# A helical minibinder against a DUF1330 domain-containing protein

A tyrosine stands at the end of a helix in the target, a DUF1330 domain-containing protein, just before the chain turns through a pair of glycines. Its ring offers a broad surface for packing, while the glycines, having no side chains, leave the neighbouring backbone open to approach. A 93-residue minibinder was modelled against this site and then varied. All structures and effects on binding described here were computed, and none was measured.

Target sequence: MTVYTMAHIDVHDEEEYARYAELAGPAVKQYGGVFLARGGETVVMEGQARSRNVIIQWPDMDTAKAFYNGPEYQRALSHGLPAAKRDYLFVEGV

Starting binder sequence: HHHHYGPPTEAQAAEHLVIAAEIKKLVRAIMAKLKANDGLDPEEKQRLLSRGRGILHQADLLEALGGRDAELFEFTVNAAEALYEAFVELMSR

Structure prediction before any mutation:
Amino acid sequence: MTVYTMAHIDVHDEEEYARYAELAGPAVKQYGGVFLARGGETVVMEGQARSRNVIIQWPDMDTAKAFYNGPEYQRALSHGLPAAKRDYLFVEGV
Amino acid sequence: HHHHYGPPTEAQAAEHLVIAAEIKKLVRAIMAKLKANDGLDPEEKQRLLSRGRGILHQADLLEALGGRDAELFEFTVNAAEALYEAFVELMSR
Repeated sequence: MTVYTMAHIDVHDEEEYARYAELAGPAVKQYGGVFLARGGETVVMEGQARSRNVIIQWPDMDTAKAFYNGPEYQRALSHGLPAAKRDYLFVEGV
Repeated sequence: HHHHYGPPTEAQAAEHLVIAAEIKKLVRAIMAKLKANDGLDPEEKQRLLSRGRGILHQADLLEALGGRDAELFEFTVNAAEALYEAFVELMSR
């Protein structure tokens, strides 16, 4: 079952976030994730949204979790968590 | 701002498809050897198996695009190389 990352992000420390991004991109690629959206323009049609939004496609939930819990992404996250407010989730696709 | 190469040529796209097929063969072989080895650290084994599934996903998508996504091609190749190195490391323990 295909799985998607949905990450909704408000960055408040641009320098630390850049360090996160430098490490996070390669980590996604190494685990076989495919970016479908990566911080492109967001248009709010209803409600509120964070300013930066990311969608990544994975072959299954176990792969997505292995990426998130792996040492590569966790290293990136040590910069990302202090730098931003985030909602980060995995959702099953159809 | 990164430099982006233009779309691959027809010859480059064909080469990408050949390489994607070879990557899938390699990754499947790695996964089969991982599954067959009960002496490996279970967490490391499952992590490498998950990475393998991810690379097969990337290669399948590249093939569906006719080999015409150079960035996806580079990601797939690099991920496969990293998986092979991690596999050799794990098997040497």

In the starting design, the binder's second helix lay across the site, with Arg47 and Arg51 resting against that tyrosine, target Tyr31. Along the same helix, Arg53 paired with target Asp60, His57 met target Gln57 and Pro59, Gln58 lay over the glycines, and Leu61 reached target Val34. The binder's third helix ran beside target Lys29 and Gln30. Each variant was made from the best design so far and compared with it.

## 1. Arg51→Asn and Arg53→Leu

Together, Arg51→Asn and Arg53→Leu gave a far poorer predicted binder. Binder Arg51 had rested against target Gln30 and Tyr31, and Arg53 had formed a salt bridge with target Asp60. Asparagine has much less reach than arginine, and leucine has no charge to offer a carboxylate, so either edit could have done harm. The variant could not be placed reliably on the target, and the starting design was retained.

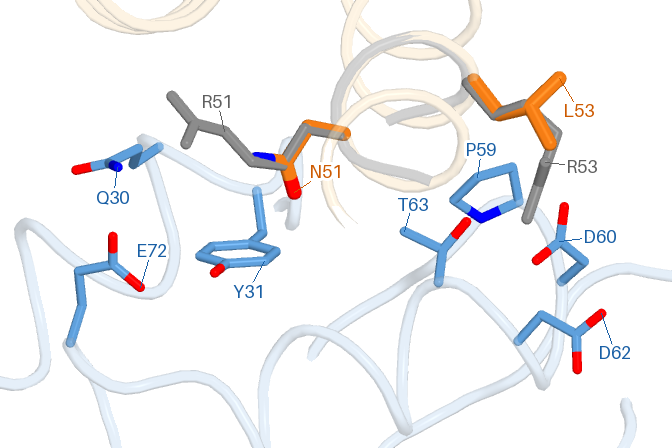
Arg51→Asn and Arg53→Leu laid onto the earlier design's pose, with old side chains in gray, new ones in orange, and target residues including Gln30, Tyr31 and Asp60 in blue. These views use one predicted model apiece and draw its polar contacts as dashes; the text follows the consensus of the predictions, so the two can differ.

## 2. Ser50→Ala

Ser50→Ala left predicted binding essentially unchanged. The serine, on the second helix, had sat against target Thr63, whereas alanine only grazed target Tyr31, Thr63 and Ala66. Binder His57 also picked up a contact with target Trp58. The serine hydroxyl apparently contributed little, and the edit was not adopted from this variant.

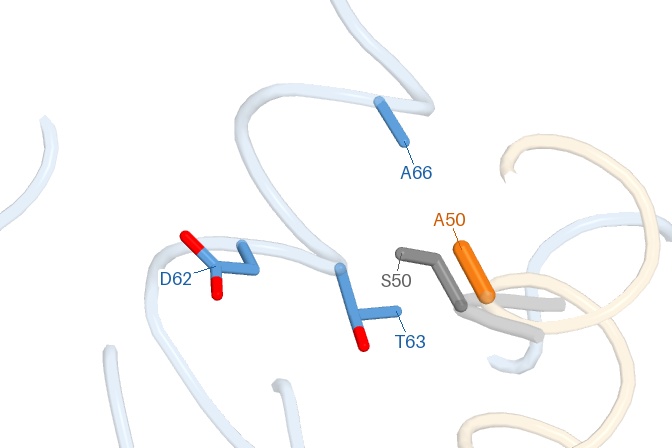
Ser50→Ala beside target Asp62, Thr63 and Ala66.

## 3. Gly54→Ser

With Gly54→Ser, the design was predicted to bind far worse. Binder Gly54 lay in the middle of the second helix's contact face, in glancing contact with target Tyr31, Gly32, Pro59 and Thr63. Glycine lets a helix approach another surface very closely, and even a serine may have been too large for the gap. That remains an inference, since the variant yielded no dependable bound structure. Glycine stayed.

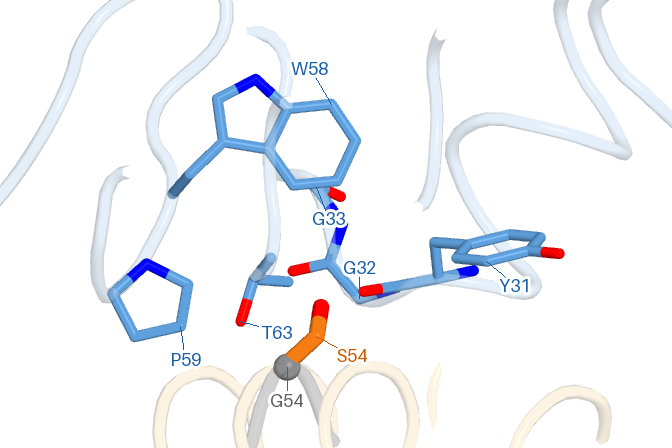
Gly54→Ser superimposed on the earlier design's pose, among target Tyr31, Gly32, Pro59 and Thr63.

## 4. Gln58→Asn

The edit Gln58→Asn brought a large predicted loss. Binder Gln58 had lain against target Gly32 and hydrogen-bonded to the backbone of target Gly33. Asparagine keeps the amide but lacks one methylene, so it may have offered less packing surface while holding its polar end in an unsuitable place. The model settled on no convincing arrangement for this complex, and the edit was dropped.

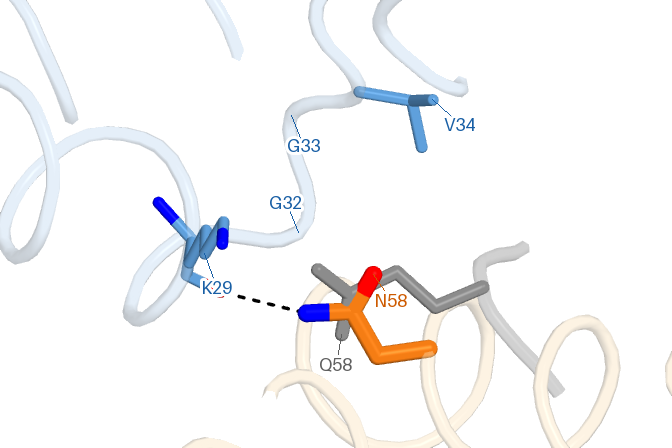
Gln58→Asn with target Lys29, Gly32, Gly33 and Val34.

## 5. Leu61→Val

Leu61→Val produced a better predicted binder. Both side chains, on the second helix, made a nonpolar contact with Val34 on a target strand, but with valine in place binder His57 also settled against target Trp58. The shorter side chain plausibly let this part of the helix sit more snugly without giving up its partner. This variant became the best design so far.

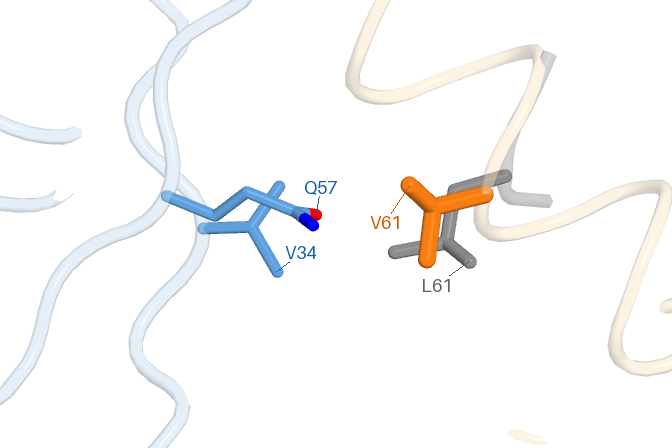
Leu61→Val next to target Val34 and Gln57.

## 6. Ser50→Leu and Arg51→Asn

The variant combining Ser50→Leu with Arg51→Asn came out far behind in the prediction. Binder Ser50 had been skimming target Tyr31, Asp62, Thr63 and Ala66, where leucine may have been too bulky, and Arg51 had been lying along target Gln30 and Tyr31. No trustworthy complex emerged, and neither edit was kept. Arg51→Asn had now appeared in two large losses, which cast suspicion on it, although each time it had a companion.

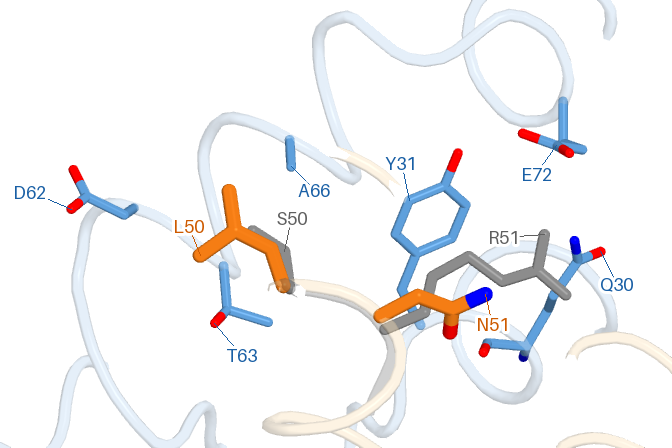
Ser50→Leu and Arg51→Asn near target Gln30, Tyr31, Thr63 and Ala66.

## 7. Arg47→Phe and Arg53→Pro

After Arg47→Phe and Arg53→Pro, predicted binding was sharply reduced. Binder Arg47 had leaned on target Tyr31 and Pro71, a fit that a rigid phenyl ring might not reproduce. Proline could not replace the salt bridge from Arg53 to target Asp60, and it tends to distort a helix because it lacks a backbone amide hydrogen. The variant's position on the target was uncertain and the two effects could not be separated. Both edits were set aside.

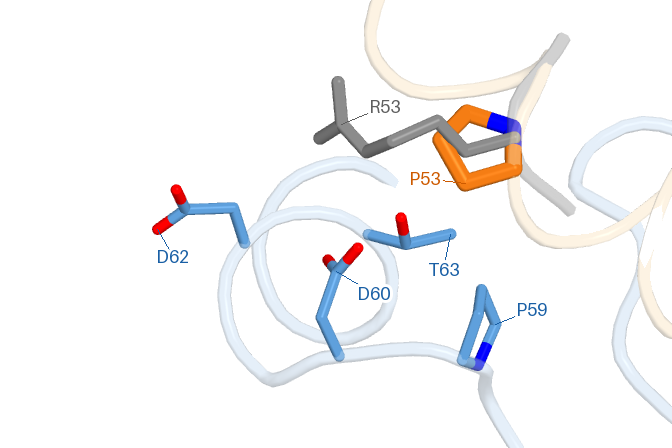
Arg53→Pro laid onto the earlier design's pose, with target Pro59, Asp60, Asp62 and Thr63.

## 8. Arg53→Tyr

On its own, Arg53→Tyr made a much poorer predicted binder. A flexible, positive side chain that had paired with target Asp60 gave way to a neutral aromatic ring. Loss of the salt bridge probably mattered, and the ring may also have fitted badly beside the target loop, though there was no reliable bound model to show it. Arginine was retained.

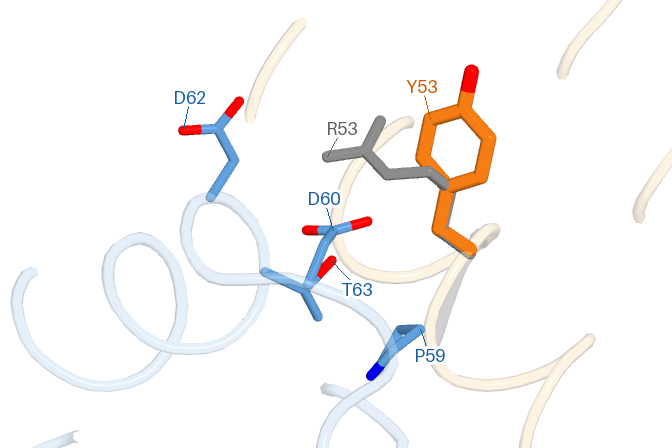
Arg53→Tyr overlaid on the earlier design's pose, facing target Pro59, Asp60, Asp62 and Thr63.

## 9. Val61→Ile

Val61→Ile resulted in a predicted loss. Isoleucine still touched target Val34, but binder His57 lost its hydrogen bond to target Gln57. Isoleucine shares valine's branching next to the backbone and leucine's size, so the preference for valine over both suggested that bulk was the difficulty. A larger residue here may disturb His57, one helical turn away. Val61 remained.

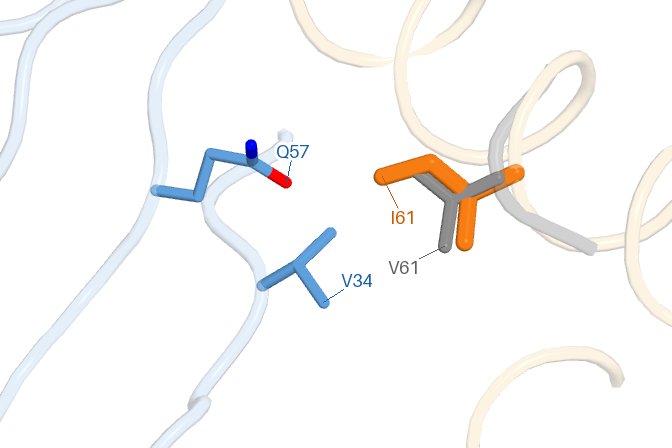
Val61→Ile alongside target Val34 and Gln57.

## 10. Ser50→Ala and Ile55→Thr

When Ser50→Ala was paired with Ile55→Thr, predicted binding improved. Binder Ala50 brushed target Tyr31, Thr63 and Ala66, without the serine's faint contact with target Asp62. Further along the second helix, Ile55 had lightly touched target Gln30 and Gly32, and threonine grazed only Gly32. Binder Ala79 also lost its packing against target Gln30.

These contacts do not explain the gain. Ala50 had been neutral in the starting design, which hints at a role for Thr55, but the threonine was never tried alone. Both edits were carried forward.

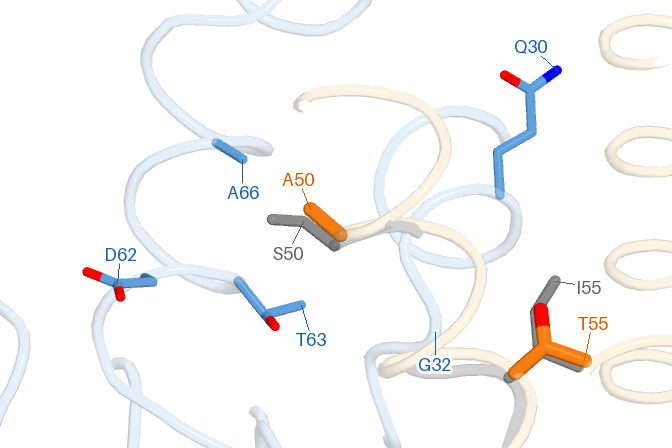
Ser50→Ala and Ile55→Thr with target Gln30, Gly32, Asp62, Thr63 and Ala66.

## 11. Phe75→Asp

The variant carrying Phe75→Asp was predicted to bind far better. On the binder's third helix, Phe75 had rested against target Lys29. Aspartate preserved that contact and added a salt bridge, and binder Glu71, a turn away, now paired with the same lysine. A lysine presents both a hydrocarbon stem and a charged tip, and the likely advantage was that the binder now met the tip with an opposite charge.

The second helix adjusted too. Binder His57 gained a hydrogen bond to the backbone of target Gln57, while binder Gln58 gave up its bond to the backbone of target Gly33. Asp75 joined the best design so far.

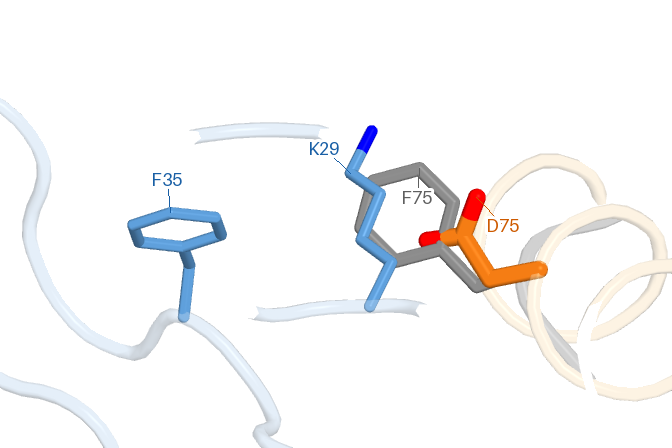
Phe75→Asp beside target Lys29 and Phe35.

## 12. Arg53→Leu

Tried alone, Arg53→Leu came out behind in the prediction. The arginine had been making its salt bridge with target Asp60 and a hydrogen bond to target Thr63. Leucine lay against target Pro59 instead, and binder His57 lost its bond to the backbone of target Gln57. The new nonpolar contact seemingly could not repay the lost polar ones, so Arg53 stayed.

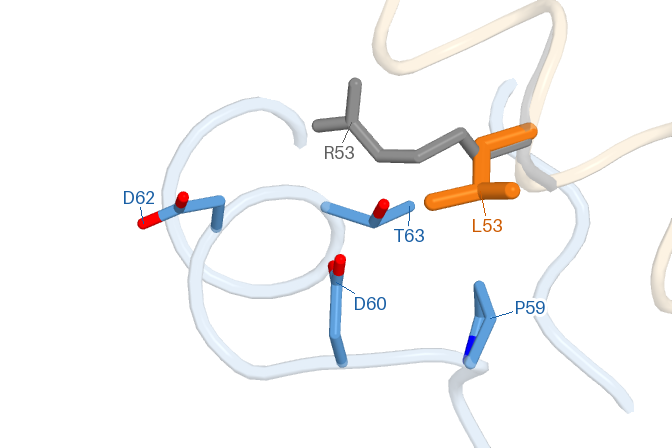
Arg53→Leu near target Pro59, Asp60, Asp62 and Thr63.

## 13. Val61→Ser

Val61→Ser made no appreciable difference to predicted binding. Where valine had sat against target Val34, serine only skimmed Val34 and target Gln57. Firm hydrophobic contact therefore seemed dispensable here. Taken with leucine and isoleucine, the result suggested that small size mattered more than nonpolar character. With nothing gained, valine was kept.

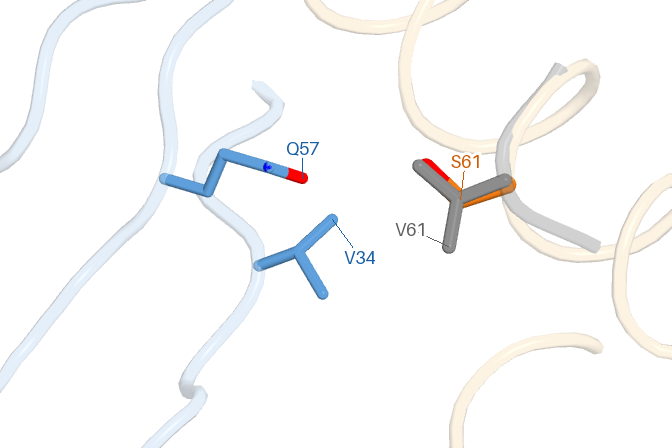
Val61→Ser with target Val34 and Gln57.

## 14. Ser92→Asn

With Ser92→Asn, the design was predicted to bind about as well as before. This position, at the end of the binder's third helix, made no persistent contact with the target as either residue. An exchange of small polar side chains away from the interface would be expected to matter little, and it was not carried forward.

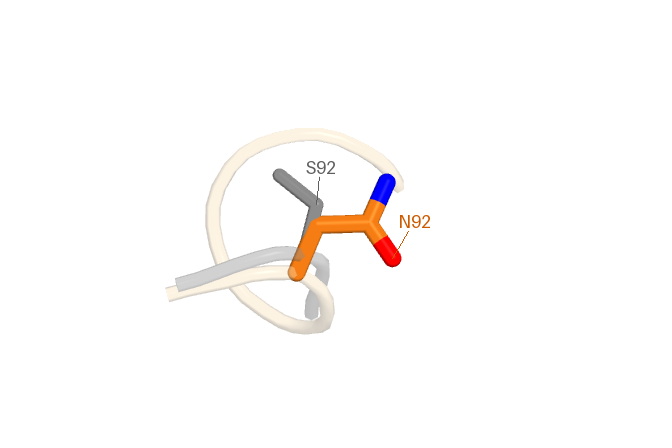
Ser92→Asn, with no target residue near enough to be drawn.

## 15. Gln58→Leu

Gln58→Leu came out roughly level in the prediction. Binder Gln58 had by now been hydrogen-bonding to the backbone of target Lys29 while covering target Gly32. Leucine kept only the glycine contact, and binder His57 lost its bond to the backbone of target Gln57.

Leucine and asparagine have similar reach, so length alone would not explain their different outcomes. Nonpolar packing over Gly32 may be what counted, although asparagine was tried in an earlier design that may have been less tolerant. Glutamine was retained.

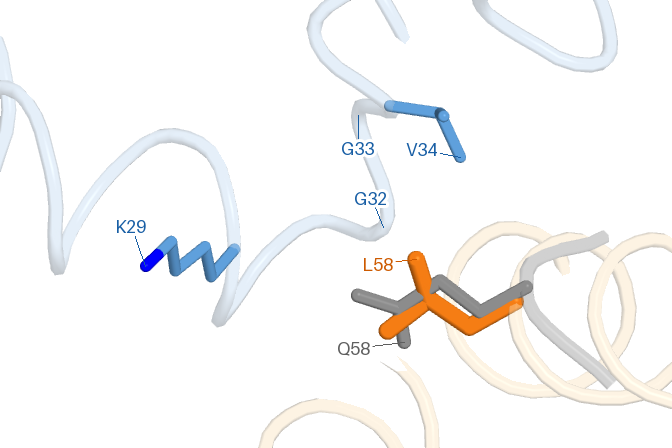
Gln58→Leu among target Lys29, Gly32, Gly33 and Val34.

## 16. Glu71→Asp

Following Glu71→Asp, predicted binding was about the same. Binder Glu71 had formed a salt bridge with target Lys29, but the shorter aspartate made no lasting contact with the target. Binder His57 again lost its bond to the backbone of target Gln57. Binder Asp75 presumably gave the lysine an adequate partner by itself. The edit was not adopted.

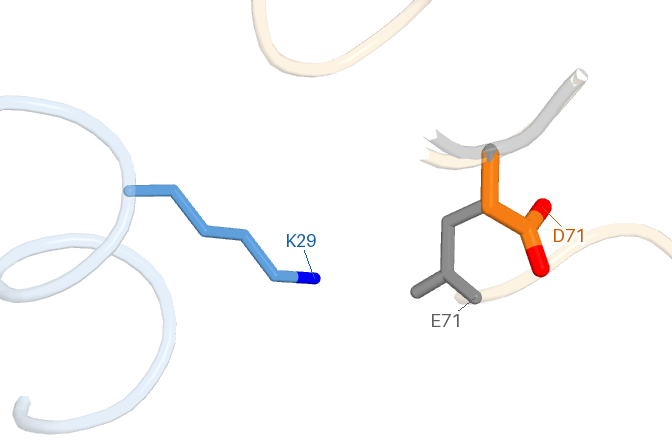
Glu71→Asp and target Lys29.

## The resulting design and the preferences of the site

The best design overall was variant 11, which carried Ser50→Ala, Ile55→Thr, Leu61→Val and Phe75→Asp. It was a far better predicted binder than the starting design, and its interface was modelled with confidence.

Final binder sequence: HHHHYGPPTEAQAAEHLVIAAEIKKLVRAIMAKLKANDGLDPEEKQRLLARGRGTLHQADVLEALGGRDAELFEDTVNAAEALYEAFVELMSR

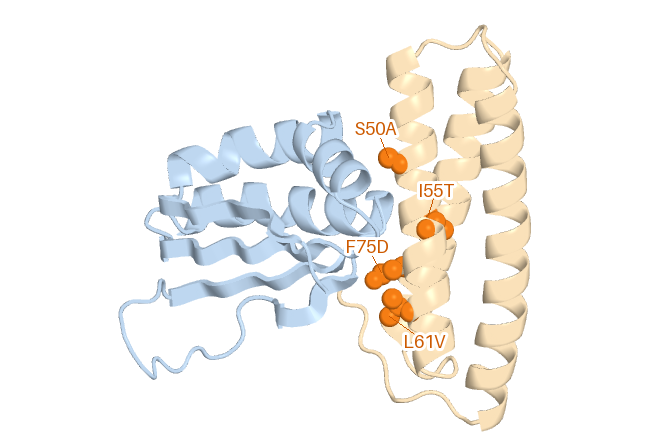
The whole final complex, with the target in pale blue, the binder in pale orange, and side chains that differ from the start as orange spheres.

The predictions favored a binder that answers the target's charges. Aspartate at binder position 75, facing target Lys29, gave the largest predicted gain, whereas the additional salt bridge from Glu71 appeared optional. Position 53, facing target Asp60 and Thr63, favored arginine, and every variant that replaced it was predicted to bind worse.

Along the second helix, the predictions favored little bulk where the surfaces come close: glycine at position 54, alanine or serine at 50, and valine or serine at 61. Threonine at 55 was favored in company with Ala50. Position 58 accepted glutamine or leucine over target Gly32. Binder Arg47 and Arg51 covered target Tyr31 and seem prudent to keep, though neither was edited alone. Binder His57, never edited, lay against target Gln57, Trp58 and Pro59, and its hydrogen bond to the target backbone could be lost at little predicted cost.

The changes to avoid, as judged by the predictions, were adding a side chain at position 54, placing leucine or isoleucine at 61, shortening Gln58 to asparagine, and removing the complementary charge at 53 or 75.